The target was the UPF0148 protein APE_0207 from Aeropyrum pernix: MGGEGPGSDDIVKKMAQLMMQGAVMLDKTCPADGLPLFKLKTGDVVCPVHGKVVIVASDEEARDVEVEEIIREVRYRAARNVMKGLEEDNVDTVSKWLGVLETAERILAIRRGSRQGQGSVRGEGRESK

The starting binder was a 126-residue nanobody: QVQLVESGGGLVQAGGSLRLSCAASGLVHRISAMAWFRRAPGKEREFVAAIDWSGGPTYYADSVKGRFTISRDHAKNTVSLQMNSLRPEDTAVYYCAAVRIFPPGFSGFKVFTVYWGQGTRVTVSA

The two are predicted to dock like this:
Amino acid sequence: MGGEGPGSDDIVKKMAQLMMQGAVMLDKTCPADGLPLFKLKTGDVVCPVHGKVVIVASDEEARDVEVEEIIREVRYRAARNVMKGLEEDNVDTVSKWLGVLETAERILAIRRGSRQGQGSVRGEGRESK
Amino acid sequence: QVQLVESGGGLVQAGGSLRLSCAASGLVHRISAMAWFRRAPGKEREFVAAIDWSGGPTYYADSVKGRFTISRDHAKNTVSLQMNSLRPEDTAVYYCAAVRIFPPGFSGFKVFTVYWGQGTRVTVSA
């Protein structure tokens, strides 16, 4: 049968590689191909065909994941730019990117609090911008 | 939002055949795959078959391979499951699923949204 999906040997090799690297086979399957899902030591979930996946029940949840991904990328790049400013002994660059980093962390914290309800305690100072 | 409507379930004798159909409506332009799952009495929902919506591969659970065939009508956004050589252990409620796959963002994760139909009952008598 030519043109079947990924060769069964290739899929078996991929699953074996995941298990050899310490991934744990889950009892849940990928909804798009039915293959077992694997949990990496990092906590990420992987489909042997689709790679790293997050499975959600609605498009709204999917967009929330996308927004959080963008903010996490901003956080990462801000931290790298702080390091660049340090290497150049540039206090203004360091200060600017620390501000961006703080803003990204606050946005992520607010989103976690909103998902867990409105009962959060206001014990820390909040800085706009 | 995607709505799914299954049809074609019923009672059939062992060795017989049924054809299930599932029509998708709503925001269908980003469907990446469609699948069938089933839930037998007292068991958890299990994968049966899937088809890539862009003309890619099909996938089958080992228990149905060679007996069931998944197919699509791209123009009508419909997936079908032809079930041949039915056995009593195929008795279950069959659920259609539509999977939307969002492209990976900065971290490399693909986000899957899964929509489910209401189910259609298939009973295979001995």
């Amino acid at each position: 049968m030519g043109g079947e999906g990924p060769g069964s040997d290739d899929i078996v090799k991929k699953m074996a590689q995941l298990m050899m690297q310490g991934a744990v086979m889950l009892d849940k399957t990928c909804p798009a191909d039915g293959l077992p899902l694997f949990k990496l030591k990092t906590g990420d979930v992987v489909c042997p065909v689709h790679g790293k996946v997050v499975i959600v029940a609605s498009d709204e949840e999917a967009r929330d994941v996308e927004v959080e991904e963008i903010i996490r990328e901003v956080r990462y790049r801000a931290a790298r730019n702080v390091m660049k400013g340090l290497e150049e002994d540039n206090v203004d660059t360091v200060s600017k990117w620390l501000g961006v980093l703080e803003t990204a962390e606050r946005i992520l914290a607010i989103r976690r609090g909103s998902r867990q309800g409105q009962g959060s305690v206001r014990g820390e100072g909040r800085e706009s911008k | 939002q995607v709505q799914l409507v299954e049809s074609g379930g019923g009672l059939v004798q062992a060795g017989g055949s049924l054809r299930l159909s599932c029509a998708a409506s709503g925001l269908v332009h980003r469907i990446s795959a469609m699948a069938w799952f089933r839930r037998a009495p007292g068991k958890e929902r299990e994968f049966v078959a899937a088809i890539d919506w862009s003309g890619g591969p099909t996938y089958y659970a080992d228990s149905v391979k060679g007996r069931f065939t998944i197919s699509r009508d791209h123009a009508k956004n419909t997936v079908s499951l032809q079930m041949n050589s039915l056995r009593p252990e195929d008795t279950a409620v069959y659920y259609c699923a539509a999977v939307r796959i969002f492209p990976p963002g900065f971290s490399g994760f693909k986000v899957f949204t899964v929509y489910w139909g209401q189910g259609t009952r298939v009973t295979v008598s001995a």

The site joined a target loop, T29 to G34, a strand around K52 to V56, and an acidic helix bearing D59, E66, E69 and E73. The binder's CDR3 paired its backbone with the strand and reached along the helix, while framework, CDR1 and CDR2 side chains met the loop. Numbering is sequential along each chain and follows no antibody scheme. All structures and binding outcomes here were computed, not measured.

## F109→Y

Adding a hydroxyl in CDR3 with F109→Y left predicted affinity about the same. The tyrosine kept the ring's contacts with target D44, K52, V53 and V54 and added a hydrogen bond to D44. That bond may have done little more than replace bonds to water. The starting design remained the best so far.

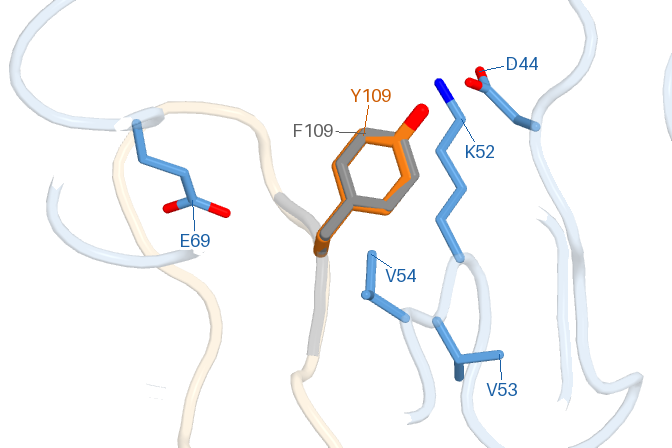
F109→Y beside target D44, K52, V53 and V54, with the old side chain gray, the new one orange and target residues blue. Throughout, dashed lines are the polar contacts of just the one model drawn; a bond that most other predictions lack is treated as absent in the text.

## R100→Y

Predicted affinity was lower with the CDR3 change R100→Y. The arginine had formed a salt bridge with target D59, whereas the tyrosine found no lasting partner. Losing a positive charge beside the acidic helix was the likely cost, and the arginine stayed.

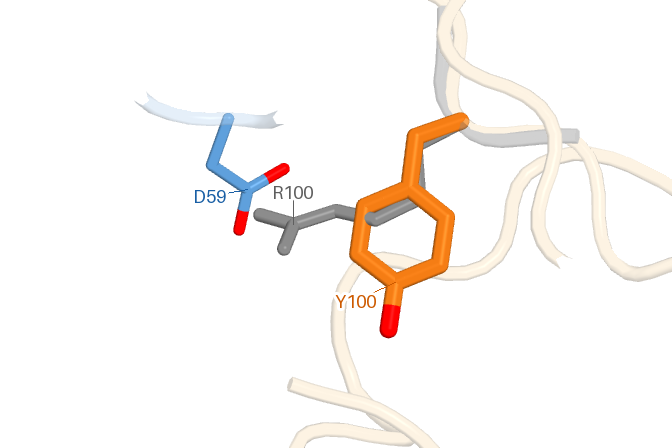
R100→Y with target D59.

## Y59→D

In CDR2, Y59→D gave lower predicted affinity. Both the old and new side chains lay against target D33, so the contact survived but its chemistry changed. A broad aromatic surface became a small carboxylate next to another carboxylate, probably an unfavorable pairing. The change was dropped.

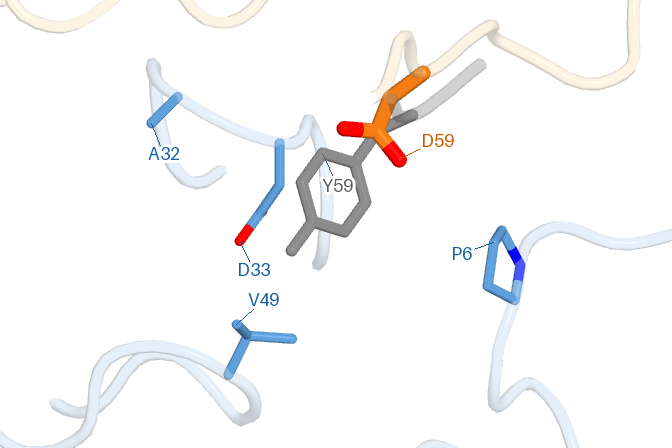
Binder Y59→D near target P6, A32, D33 and V49.

## Y115→H

The variant with Y115→H, at the end of CDR3, was level with the starting design in predicted affinity. Tyrosine had hydrogen-bonded to both the backbone and the side chain of target D59. Histidine kept the side-chain bond, which may have been enough. With nothing gained, tyrosine was retained.

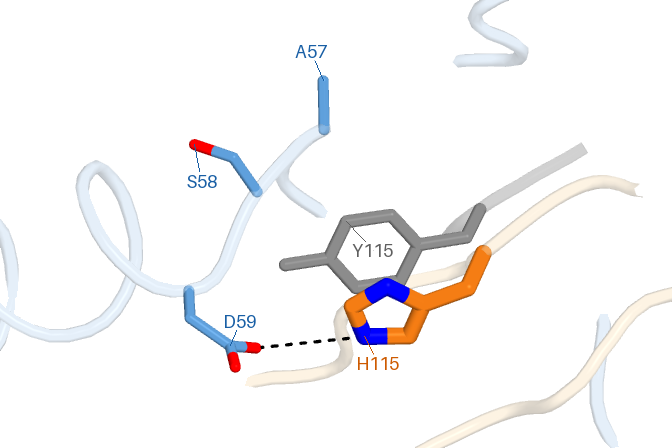
Y115→H alongside target A57, S58 and D59.

## F106→K

F106→K, in the middle of CDR3, lowered predicted affinity. The phenylalanine had rested on I70 and E73 of the target helix. Lysine still reached E73, but it lost the hydrophobic I70 and brought its charge close to target R77. Either effect could have outweighed any attraction to the helix's acids, and the change was not kept.

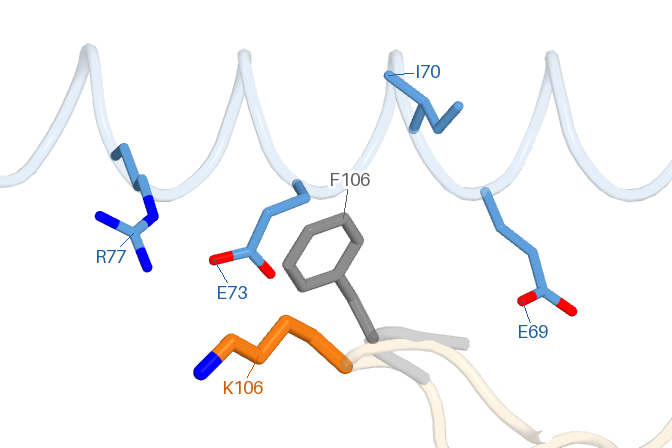
F106→K with target E69, I70, E73 and R77.

## S107→L

One residue along, S107→L also made predicted affinity lower. Serine had hydrogen-bonded to target E69 through both its backbone and its hydroxyl. With leucine the binder settled in a different position, and the new side chain met target E68, R72 and R115. Binder F37 left target P31, and the salt bridge from binder R100 to target D59 broke. A bulky nonpolar group seemed a poor fit for the original arrangement, so serine remained.

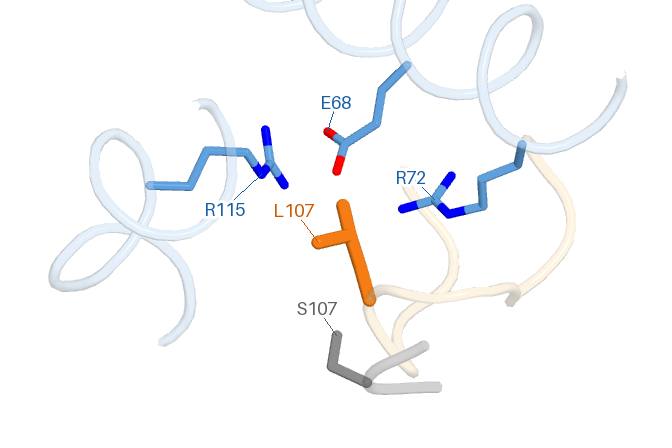
S107→L with target E68, R72 and R115, the old binder superimposed on the new pose.

## V99→L

Predicted affinity hardly moved with V99→L at the base of CDR3. Leucine touched the same target loop residues as valine, P31 and A32, so its extra carbon apparently found little more to bury. The starting design was still the best so far.

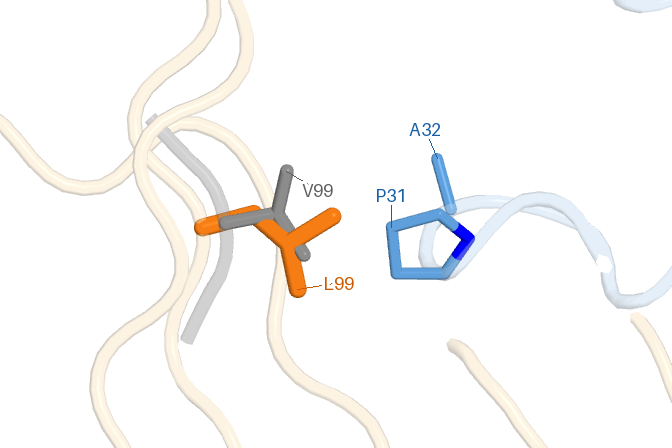
V99→L next to target P31 and A32.

## F112→L

With F112→L, in the strand-forming part of CDR3, predicted affinity was higher. The phenylalanine had sat between the target's loop and strand, among C30, P31, H50, V53 and I55. Leucine touched only P31 and V53 of these, while preserving the backbone hydrogen bonds to target V54 and V56. Nearby, binder I101 gained contact with target H50, and binder T113 with target V56.

The contacts alone did not explain the gain. One reading is that the rigid ring was a tight fit, and that a smaller aliphatic side chain let the paired strands settle. This variant became the best design so far.

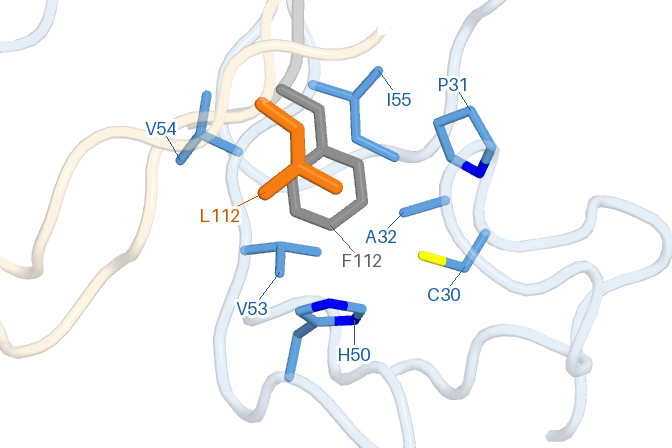
F112→L among target C30, P31, H50, V53 and I55.

## L112→Y

Changing the same position again, L112→Y, left predicted affinity far lower than with leucine. No reliable model of the complex emerged, so there were no new contacts to compare with leucine's hold on target P31 and V53. If phenylalanine was already crowded here, tyrosine would have restored that bulk and added a hydroxyl that is costly to bury. Leucine was kept.

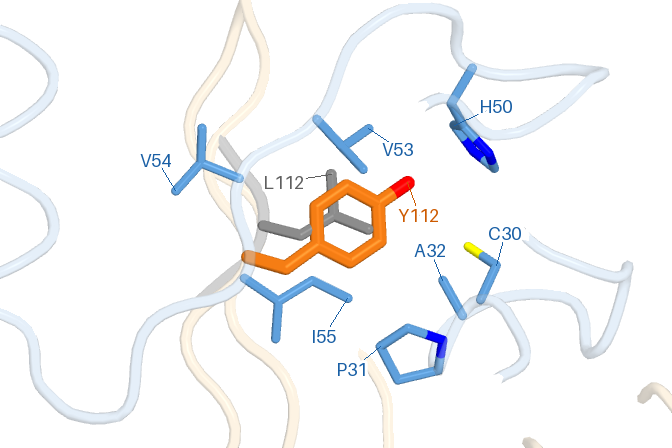
L112→Y with target C30, P31, H50, V53 and I55.

## A33→V

The CDR1 change A33→V made no real difference to predicted affinity. Valine, like alanine, lay against target A32 and reached no additional partner. There seemed to be room for the branched side chain but no reward for it, and it was not carried forward.

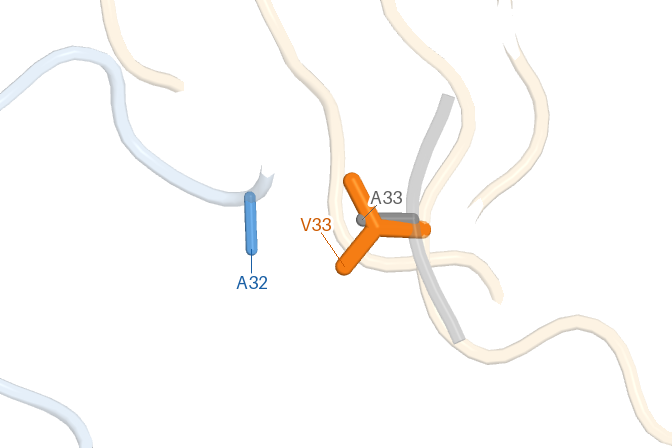
Binder A33→V beside target A32.

## G108→S

A slightly higher predicted affinity followed G108→S in CDR3. Both glycine and serine only grazed target K52. Elsewhere, binder F102 gained contact with target E66, while several interactions disappeared, including the salt bridge between binder R100 and target D59. These contacts offered no clear explanation, although serine may have helped by restricting a flexible backbone. The change joined L112 in the best design so far.

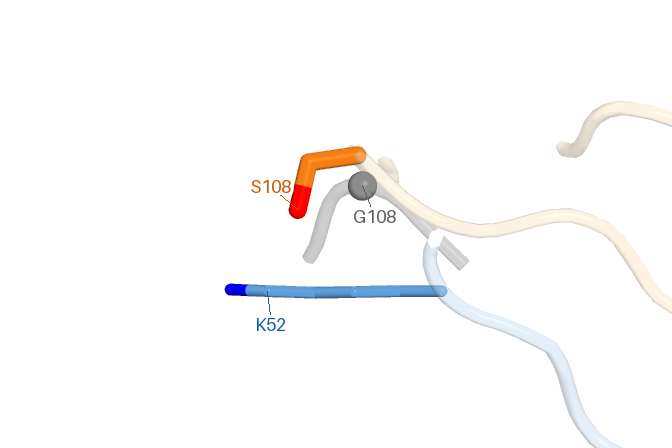
G108→S near target K52.

## F109→V

Removing a CDR3 ring with F109→V left predicted affinity essentially unchanged. In the best design so far, the phenylalanine spanned target K52, V54, V65 and E69. Valine held on to K52 and E69 and touched target V53 instead of the other two. Since tyrosine had also been neutral in an earlier background, this position appeared tolerant of size and shape. Phenylalanine stayed.

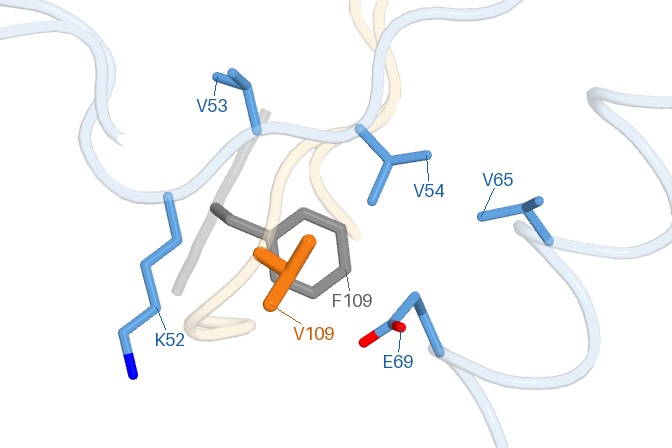
F109→V with target K52, V53, V54, V65 and E69.

## K110→D

The charge reversal K110→D in CDR3 resulted in lower predicted affinity. Aspartate made the same backbone hydrogen bonds to target K52 and V54 as lysine had, so the strand pairing did not account for the drop. Binder F102 did lose its contact with target E66. Aspartate's poor strand propensity, or added negative charge near a largely acidic site, could have contributed. Lysine was retained.

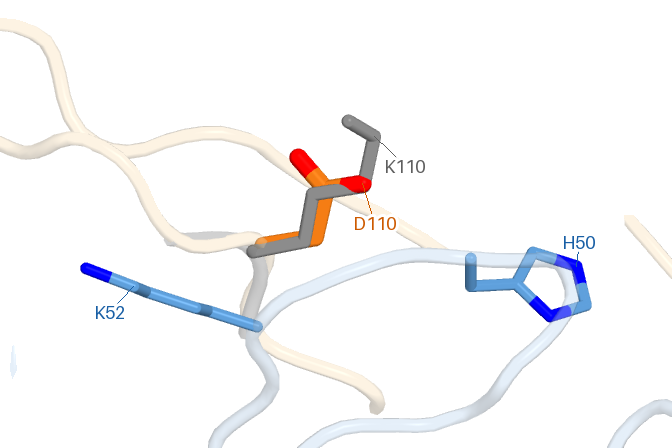
K110→D beside target H50 and K52.

## G105→P

Predicted affinity came out higher for G105→P in CDR3. Glycine had made no consistent contact with the target, whereas the proline ring lay against E66 and I70 of the target helix. The neighboring binder P104 now reached E66 too. Proline probably supplied nonpolar surface while stiffening the loop in a shape that suited the helix. The change was kept.

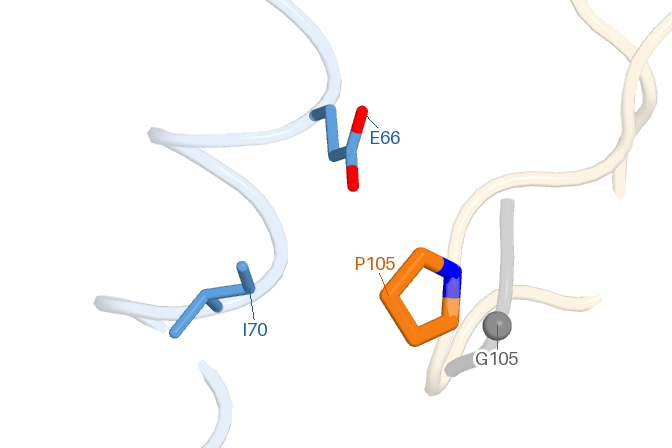
G105→P with target E66 and I70.

## The resulting design

The best design overall carried G105→P, G108→S and F112→L. Its predicted affinity was far higher than that of the start, and its interface was modelled with confidence.

Its sequence was: QVQLVESGGGLVQAGGSLRLSCAASGLVHRISAMAWFRRAPGKEREFVAAIDWSGGPTYYADSVKGRFTISRDHAKNTVSLQMNSLRPEDTAVYYCAAVRIFPPPFSSFKVLTVYWGQGTRVTVSA

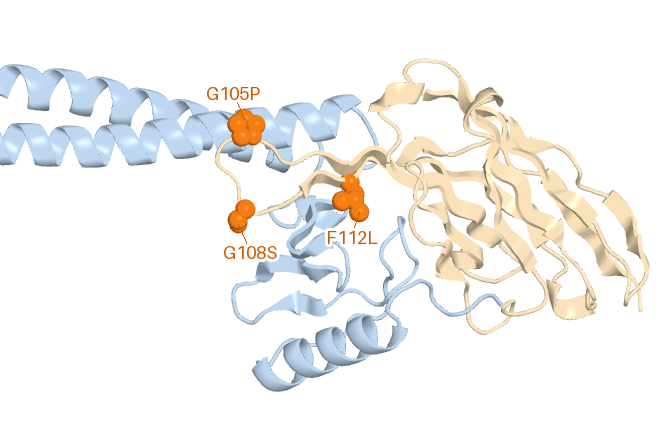
The whole final complex, with the target pale blue, the binder pale orange and side chains that differ from the start as orange spheres.

## What this target wants from a binder

The predictions favored a CDR3 that paired with the target strand through the backbones of binder K110, L112 and V114. Side-chain choice mattered most at binder position 112, where leucine beat phenylalanine and tyrosine fared far worse than leucine. At binder position 110, lysine was preferred to aspartate even though the backbone bonds were the same.

Along the target helix, they favored a binder loop with fewer glycines: proline at 105, a hydrophobic ring at 106 against target I70, a small polar residue at 107 beside target E69 and, slightly, serine at 108. Arginine did better than tyrosine at binder position 100, although its salt bridge was absent from the final model. The target loop was covered by binder F37, F47 and Y59, of which only Y59 was varied.

Binder positions 33, 99, 109 and 115 accepted the changes tried without predicted gain. The predictions argued against an acid facing target D33, a positive charge near target R77, a bulky nonpolar residue at binder position 107 and an aromatic ring, above all tyrosine, at binder position 112.